# Side-chain edits in a minibinder against a Piscirickettsia salmonis protein

A phenylalanine lies among acidic residues near the start of a helix in the target, a nucleotidyltransferase substrate binding protein from Piscirickettsia salmonis. A helical minibinder of 78 residues was modelled against this surface. All structures and binding outcomes described here came from computation, and none from measurement.

Target sequence: MTQNQNRPRWVESLENYSKALDSLNKVVELSQQKTLSEFERDSLIKRFEFTYEEAVKTLTRYLEYEGHHDLKGSRTAFRRGVKINLLTDGQDWMDMIECRNAGAHNYSDVKAEKISEKVLNTFYPMLVDFKKKLSDLMEDKG

Starting binder sequence: SPPTPEEEARILKEAGELLKEAIREFLEAKAKNPSPGPEARRIYDELFRRLLKLMKDNNIDEVVVFEFLMALAPVIDQ

Computed backbone of the complex, before any changes:
Amino acid sequence: MTQNQNRPRWVESLENYSKALDSLNKVVELSQQKTLSEFERDSLIKRFEFTYEEAVKTLTRYLEYEGHHDLKGSRTAFRRGVKINLLTDGQDWMDMIECRNAGAHNYSDVKAEKISEKVLNTFYPMLVDFKKKLSDLMEDKG
Amino acid sequence: SPPTPEEEARILKEAGELLKEAIREFLEAKAKNPSPGPEARRIYDELFRRLLKLMKDNNIDEVVVFEFLMALAPVIDQ
């Protein structure tokens, strides 16, 4: 029996976010077993960037679903998420935005190393936690 | 709506052509500069952007792009 396709847009986006996070997790797990090569580090950063975009999309759609409007860009969405206690540690989320923007446009090997370290130590756990919170909300609302 | 098998095959072939183009650009960049790190990054990022758009436009699971990007590894690591 096919599931009804009238699911909220944020739930659809959460599925894509989850797939992106699973893809990122593969390189995170690899990093726990070996030092990442330059290409593997690039893959980690790119998967992080993809997961970040899916997370922002999901956050924005969830906030809109809950009646929050006029969300112009990711910073506004993150500030609103912190205000309603959906996100913790607002400075770390702002650091993620800055790191994502820097990673997209101007890499050096040293900069890529620092970005990958932040992804592994700080941003990946935050993305995992956020996905878990949204999954819990999906269960409560379903 | 998911693509038909014929549509999917056509899209994956197009993705392969994008990959070939990126490989060509990288080899040209390496011929000019044996350590083409910044240019290799630009080529990788552009390929990612084009592949992601291609998958989105055709309702193919977007994480598939990472399998195409991993095909660059042997070329870059040489």
């Amino acid at each position: 029996m096919t599931q009804n396709q009238n699911r909220p847009r944020w739930v659809e986006s959460l599925e894509n976010y989850s797939k992106a996070l699973d893809s990122l997790n593969k390189v995170v797990e690899l990093s726990q077993q070996k030092t990442l090569s330059e290409f593997e580090r690039d893959s980690l950063i790119k998967r992080f960037e993809f997961t970040y975009e899916e997370a922002v999309k999901t956050l924005t759609r969830y906030l809109e679903y809950e009646g929050h409007h006029d969300l112009k860009g990711s910073r506004t969405a993150f500030r609103r998420g912190v205000k309603i206690n959906l996100l913790t540690d607002g400075q770390d989320w702002m650091d993620m935005i800055e790191c994502r923007n820097a990673g997209a446009h101007n890499y050096s090997d040293v900069k890529a190393e620092k970005i990958s370290e932040k992804v592994l130590n700080t941003f990946y756990p935050m993305l995992v936690d956020f996905k878990k919170k949204l999954s819990d909300l999906m269960e409560d609302k379903g | 709506s998911p693509p038909t098998p014929e549509e999917e095959a056509r899209i994956l072939k197009e993705a392969g052509e994008l990959l070939k183009e990126a490989i060509r650009e990288f080899l040209e960049a390496k011929a000019k500069n044996p350590s083409p790190g910044p240019e290799a990054r630009r080529i990788y990022d552009e390929l990612f952007r084009r592949l992601l758009k291609l998958m989105k436009d055709n309702n193919i699971d977007e994480v598939v792009v990472f399998e195409f990007l991993m095909a660059l590894a042997p070329v870059i690591d040489q």

The binder's second and third helices faced target F39 and, farther along the same helix, K46, R47 and F50. Each step edited the best design so far, called the baseline, and was compared with it. Edits always refer to binder residues.

## 1. F66K

F66, in the binder's third helix, rested against target K46, R47 and F50. With lysine there, the variant was predicted to perform worse than the baseline. It could not be placed reliably on the target. The edit probably cost ring packing while bringing positive charge to an already basic patch.

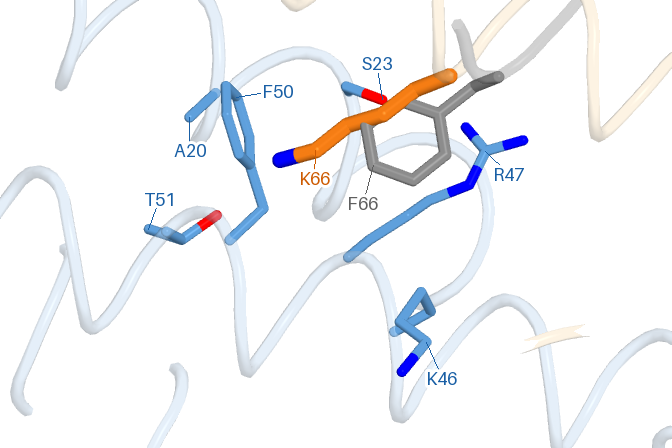
F66K laid onto the earlier design's pose near target K46, R47 and F50, with the old side chain gray, the new one orange and target residues blue. The close-ups each come from a single predicted structure, whose polar contacts are dashed; the text goes by what most predictions agree on, which may be fewer bonds.

## 2. R41V

Binder R41, in the second helix, formed a salt bridge with target D42 and touched Y107, but lay near the target's own R41. Introducing valine conserved the predicted affinity. The valine only grazed target E38, and relief from charge repulsion may have offset the lost contacts. The edit was not kept.

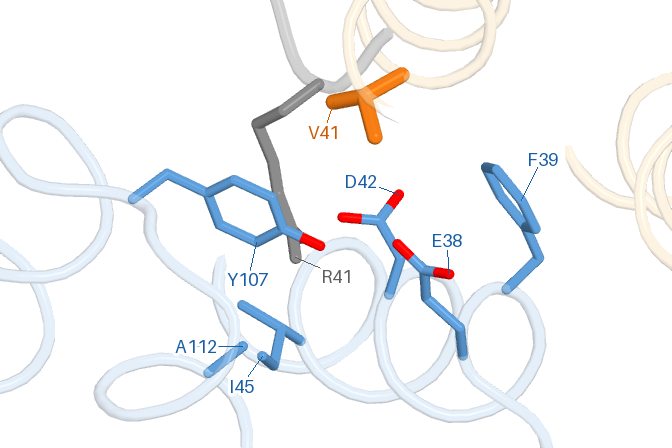
R41V near target E38, D42 and Y107.

## 3. A73F

A73, in the third helix, touched target F39. Computed binding strength for A73F seemed level with the baseline. The ring reached target F39, E40 and S43, while binder Y44 gained a hydrogen bond to S43 and binder M70 met R47. These added contacts brought no evident benefit, and alanine stayed.

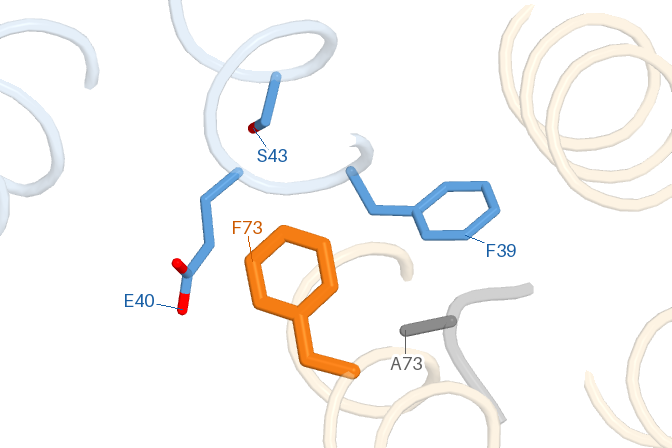
A73F beside target F39, E40 and S43.

## 4. F66R

Arginine replaced the binder ring lying against target K46, R47 and F50. Modelled engagement of the target waned, and no dependable binding arrangement emerged. As with lysine, a flexible cation seemed a poor substitute for an aromatic ring among basic neighbours.

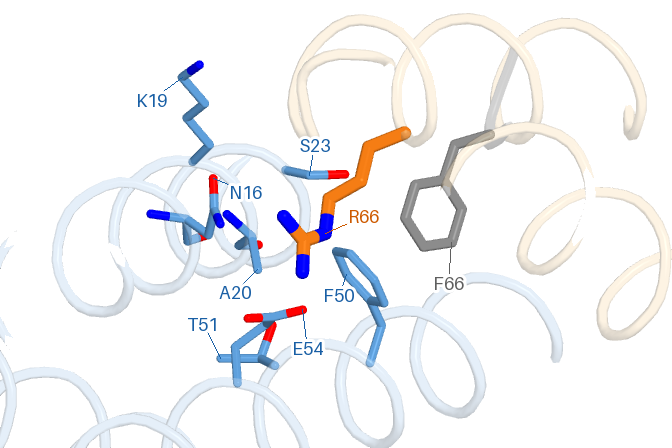
F66R laid onto the earlier design's pose, with target K19, S23, F50 and E54.

## 5. V63Q/F66Y

Two third-helix residues changed together: V63, which touched target K19, and F66, which met K46, R47 and F50. The variant was predicted to perform worse than the baseline, and its position on the target was uncertain. Both edits added polarity at packing positions, but this step alone could not apportion the loss.

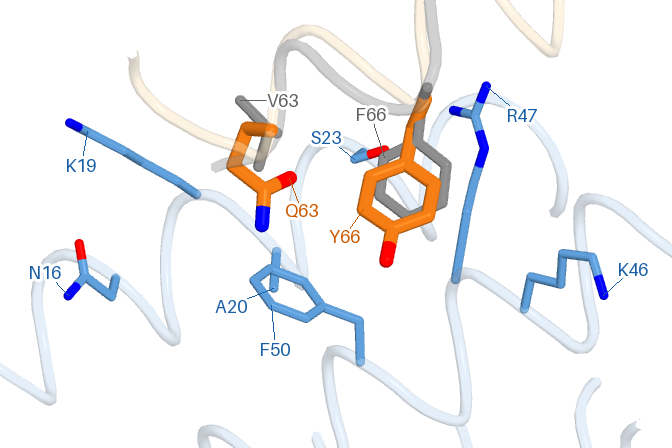
V63Q/F66Y with target K19, S23, K46, R47 and F50.

## 6. L52I

L52, in the second helix, leaned on target F50. Its isomer isoleucine left the predicted affinity about the same. The new side chain made only marginal contact with F50, suggesting that close packing here mattered little. The baseline retained leucine.

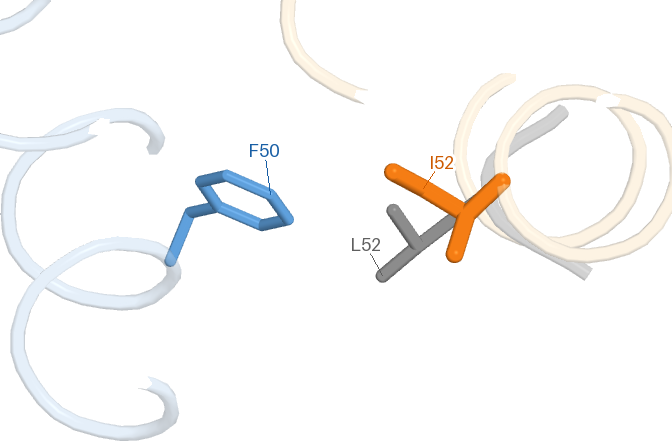
L52I beside target F50.

## 7. E62S

E62, early in the third helix, touched target F50 and lay near the similarly charged E54. Computed binding strength for E62S seemed level with the baseline. Serine still reached F50 and removed the pairing of like charges, so neither length nor charge appeared decisive. The edit was set aside.

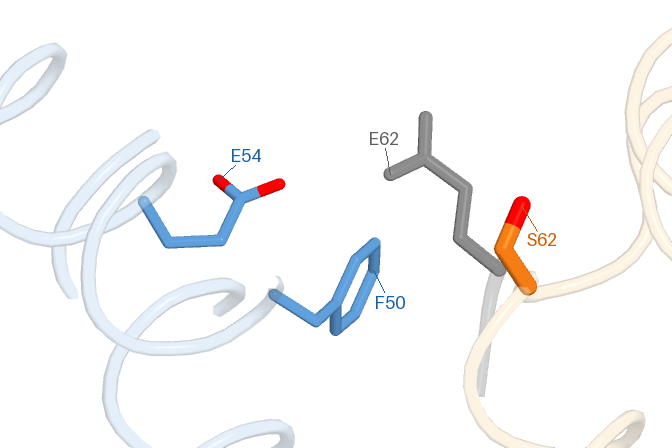
E62S near target F50 and E54.

## 8. F66Y

Tyrosine alone now replaced F66, adding a hydroxyl to the ring against target K46, R47 and F50. Modelled engagement intensified, and the variant became the baseline. Y66 preserved that packing and added a hydrogen bond with R47 involving the backbone.

The second helix also changed its contacts. Binder R41 exchanged target Y107 for F39, binder Y44 gained hydrogen bonds to target D42 and the F39 backbone, and binder Y44 and D45 both lost target K46. The improvement may have reflected this wider adjustment as well as the new bond at Y66. It also implicated V63Q in the loss at step 5.

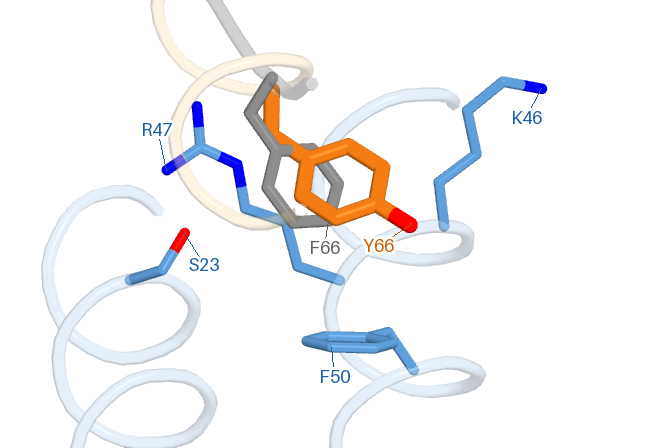
F66Y with target S23, K46, R47 and F50.

## 9. D77E

D77, near the end of the third helix, hydrogen-bonded to target S37 and lay close to the acidic E40. The glutamate variant was predicted to perform on par with the baseline. It kept the bond, packed against S37 and F39, and hydrogen-bonded to the F39 backbone, although the unfavourable charge pairing remained. The extra reach seemed to add little, and aspartate stayed.

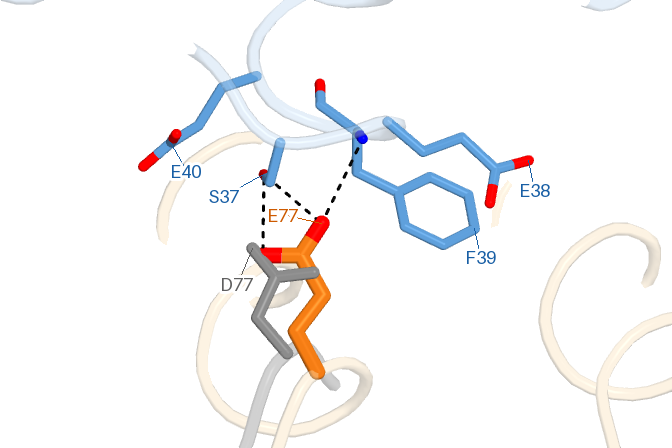
D77E among target S37, E38, F39 and E40.

## 10. F48L/Y66L

Leucines replaced second-helix F48, which touched target K46, and Y66, which lay against K46, R47 and F50 and hydrogen-bonded with R47. Together they severely compromised the predicted affinity, leaving no trustworthy model of the complex. Leucine perhaps could not reproduce the broad faces that the rings offered this patch, though neither edit was tested separately.

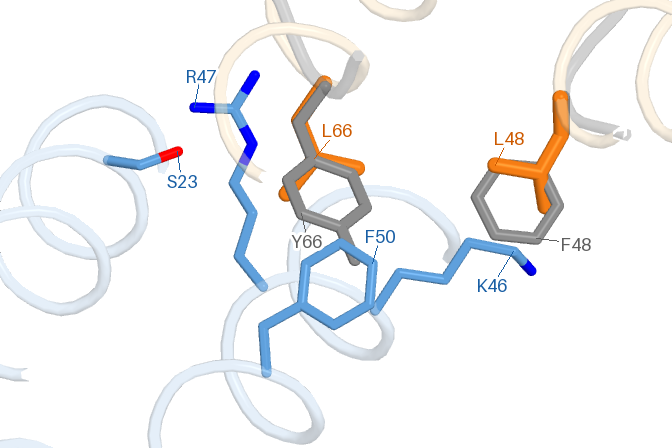
F48L/Y66L near target K46, R47 and F50.

## 11. Y44N/E62W

Second-helix Y44 packed against target F39 and D42 and hydrogen-bonded to both, while E62 touched F50. Computed binding strength for Y44N/E62W seemed far lower than for the baseline, and the binder's placement was unresolved. Asparagine may have been too short to replace tyrosine, tryptophan may have crowded F50, or both.

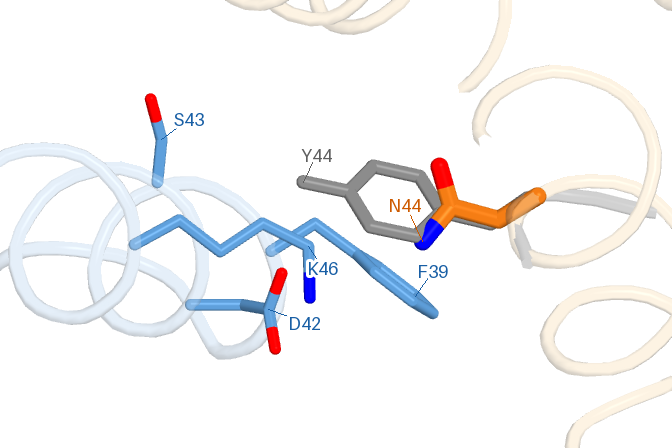
Y44N laid onto the earlier design's pose near target F39, D42, S43 and K46.

## 12. D61S/V64F

D61, in the loop before the third helix, formed a salt bridge with target K19, whereas nearby V64 had no persistent target contact. Modelled engagement intensified with D61S/V64F, and both edits were carried forward. Neither new residue touched the target consistently, but binder V63 regained contact with K19. The salt bridge appeared dispensable. A local adjustment of the helix was possible, but the contacts neither explained the gain clearly nor separated the edits.

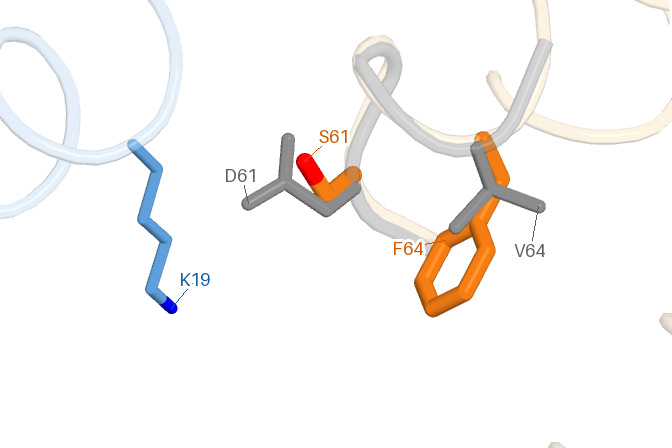
D61S/V64F near target K19.

## 13. Y44L/E67Y

This pair removed Y44, with its packing and hydrogen bonds at target F39 and D42, and third-helix E67, which formed salt bridges with target K26 and R47. The variant was predicted to perform far worse than the baseline and could not be positioned with confidence. Leucine lacks the hydroxyl and tyrosine the negative charge, so either edit could have broken important polar contacts.

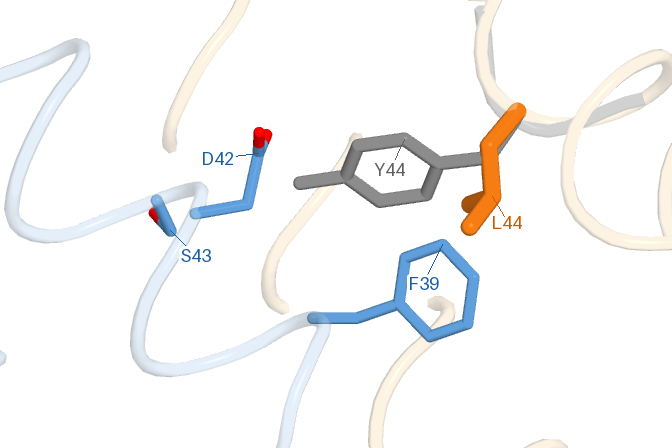
Y44L laid onto the earlier design's pose near target F39, D42 and S43.

## 14. R41F

By this stage, binder R41 formed salt bridges with target E38 and D42 and rested against F39. Introducing phenylalanine greatly compromised the predicted affinity, and no reliable binding arrangement was found. A ring might pack against F39, but it could not complement the surrounding acids.

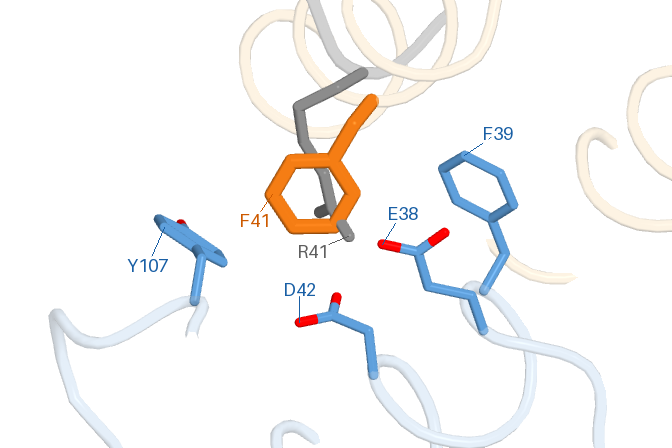
R41F with target E38, F39, D42 and Y107.

## 15. R41I

Isoleucine next replaced the binder arginine bridging target E38 and D42 beside F39. Computed binding strength seemed far lower than for the baseline, again without a credible placement. The similar valine had been tolerated in step 2, when the arginine had different neighbours. Its charge had probably become more important as the interface changed.

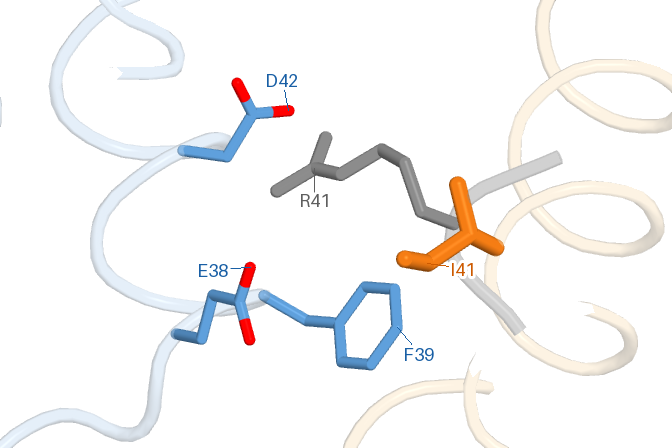
R41I beside target E38, F39 and D42.

## 16. A73V

Valine replaced A73, the small third-helix residue touching target F39. Modelled engagement intensified greatly, and the edit was kept. V73 had the same partner, so the contacts alone did not explain the size of the gain. A compact, branched side chain plausibly fitted F39 more snugly than alanine. The bulkier phenylalanine had brought no gain in step 3, although on an earlier baseline.

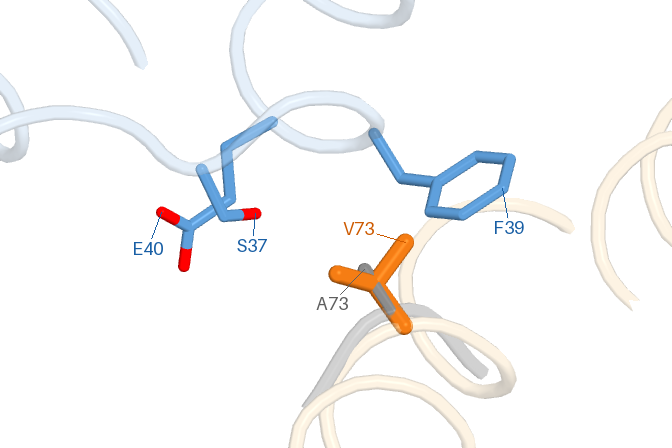
A73V with target S37, F39 and E40.

## What the predictions favor

The best design overall carried D61S/V64F/F66Y/A73V. It was predicted to bind far better than the starting design, and its interface was modelled with confidence.

Final binder sequence: SPPTPEEEARILKEAGELLKEAIREFLEAKAKNPSPGPEARRIYDELFRRLLKLMKDNNISEVFVYEFLMALVPVIDQ

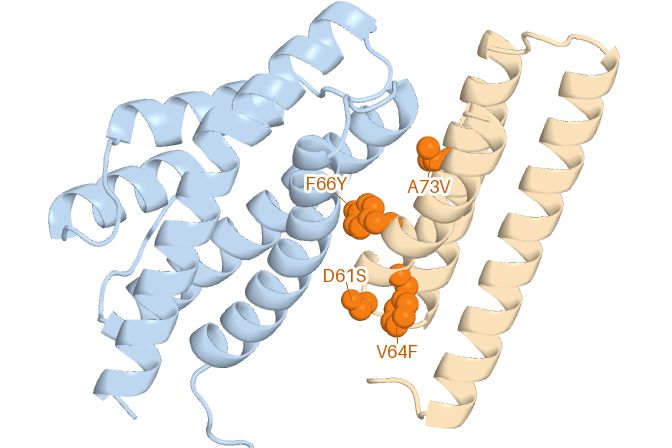
The final complex, with the target pale blue, the binder pale orange and side chains that differ from the start shown as orange spheres.

The predictions favored close packing around target F39, supplied by binder A40, R41, Y44, V73 and I76, with a modestly sized hydrophobic residue at 73. Once binder R41 bridged target E38 and D42, they favored that positive charge over hydrophobic replacements.

Against target K46, R47 and F50, they favored an aromatic residue at binder position 66, preferably tyrosine, and disfavored lysine and arginine. Glutamine in place of binder V63, near target K19, also appeared unfavourable. Binder Y44, F48 and the acidic E67, which paired with target K26 and R47, seemed worth preserving, although they were changed only in paired edits.

Conservative changes at binder positions 52 and 77, and serine at 62, made little predicted difference. Overall, the models favored well-fitted packing and complementary charge at these two patches over simply adding bulk or contacts.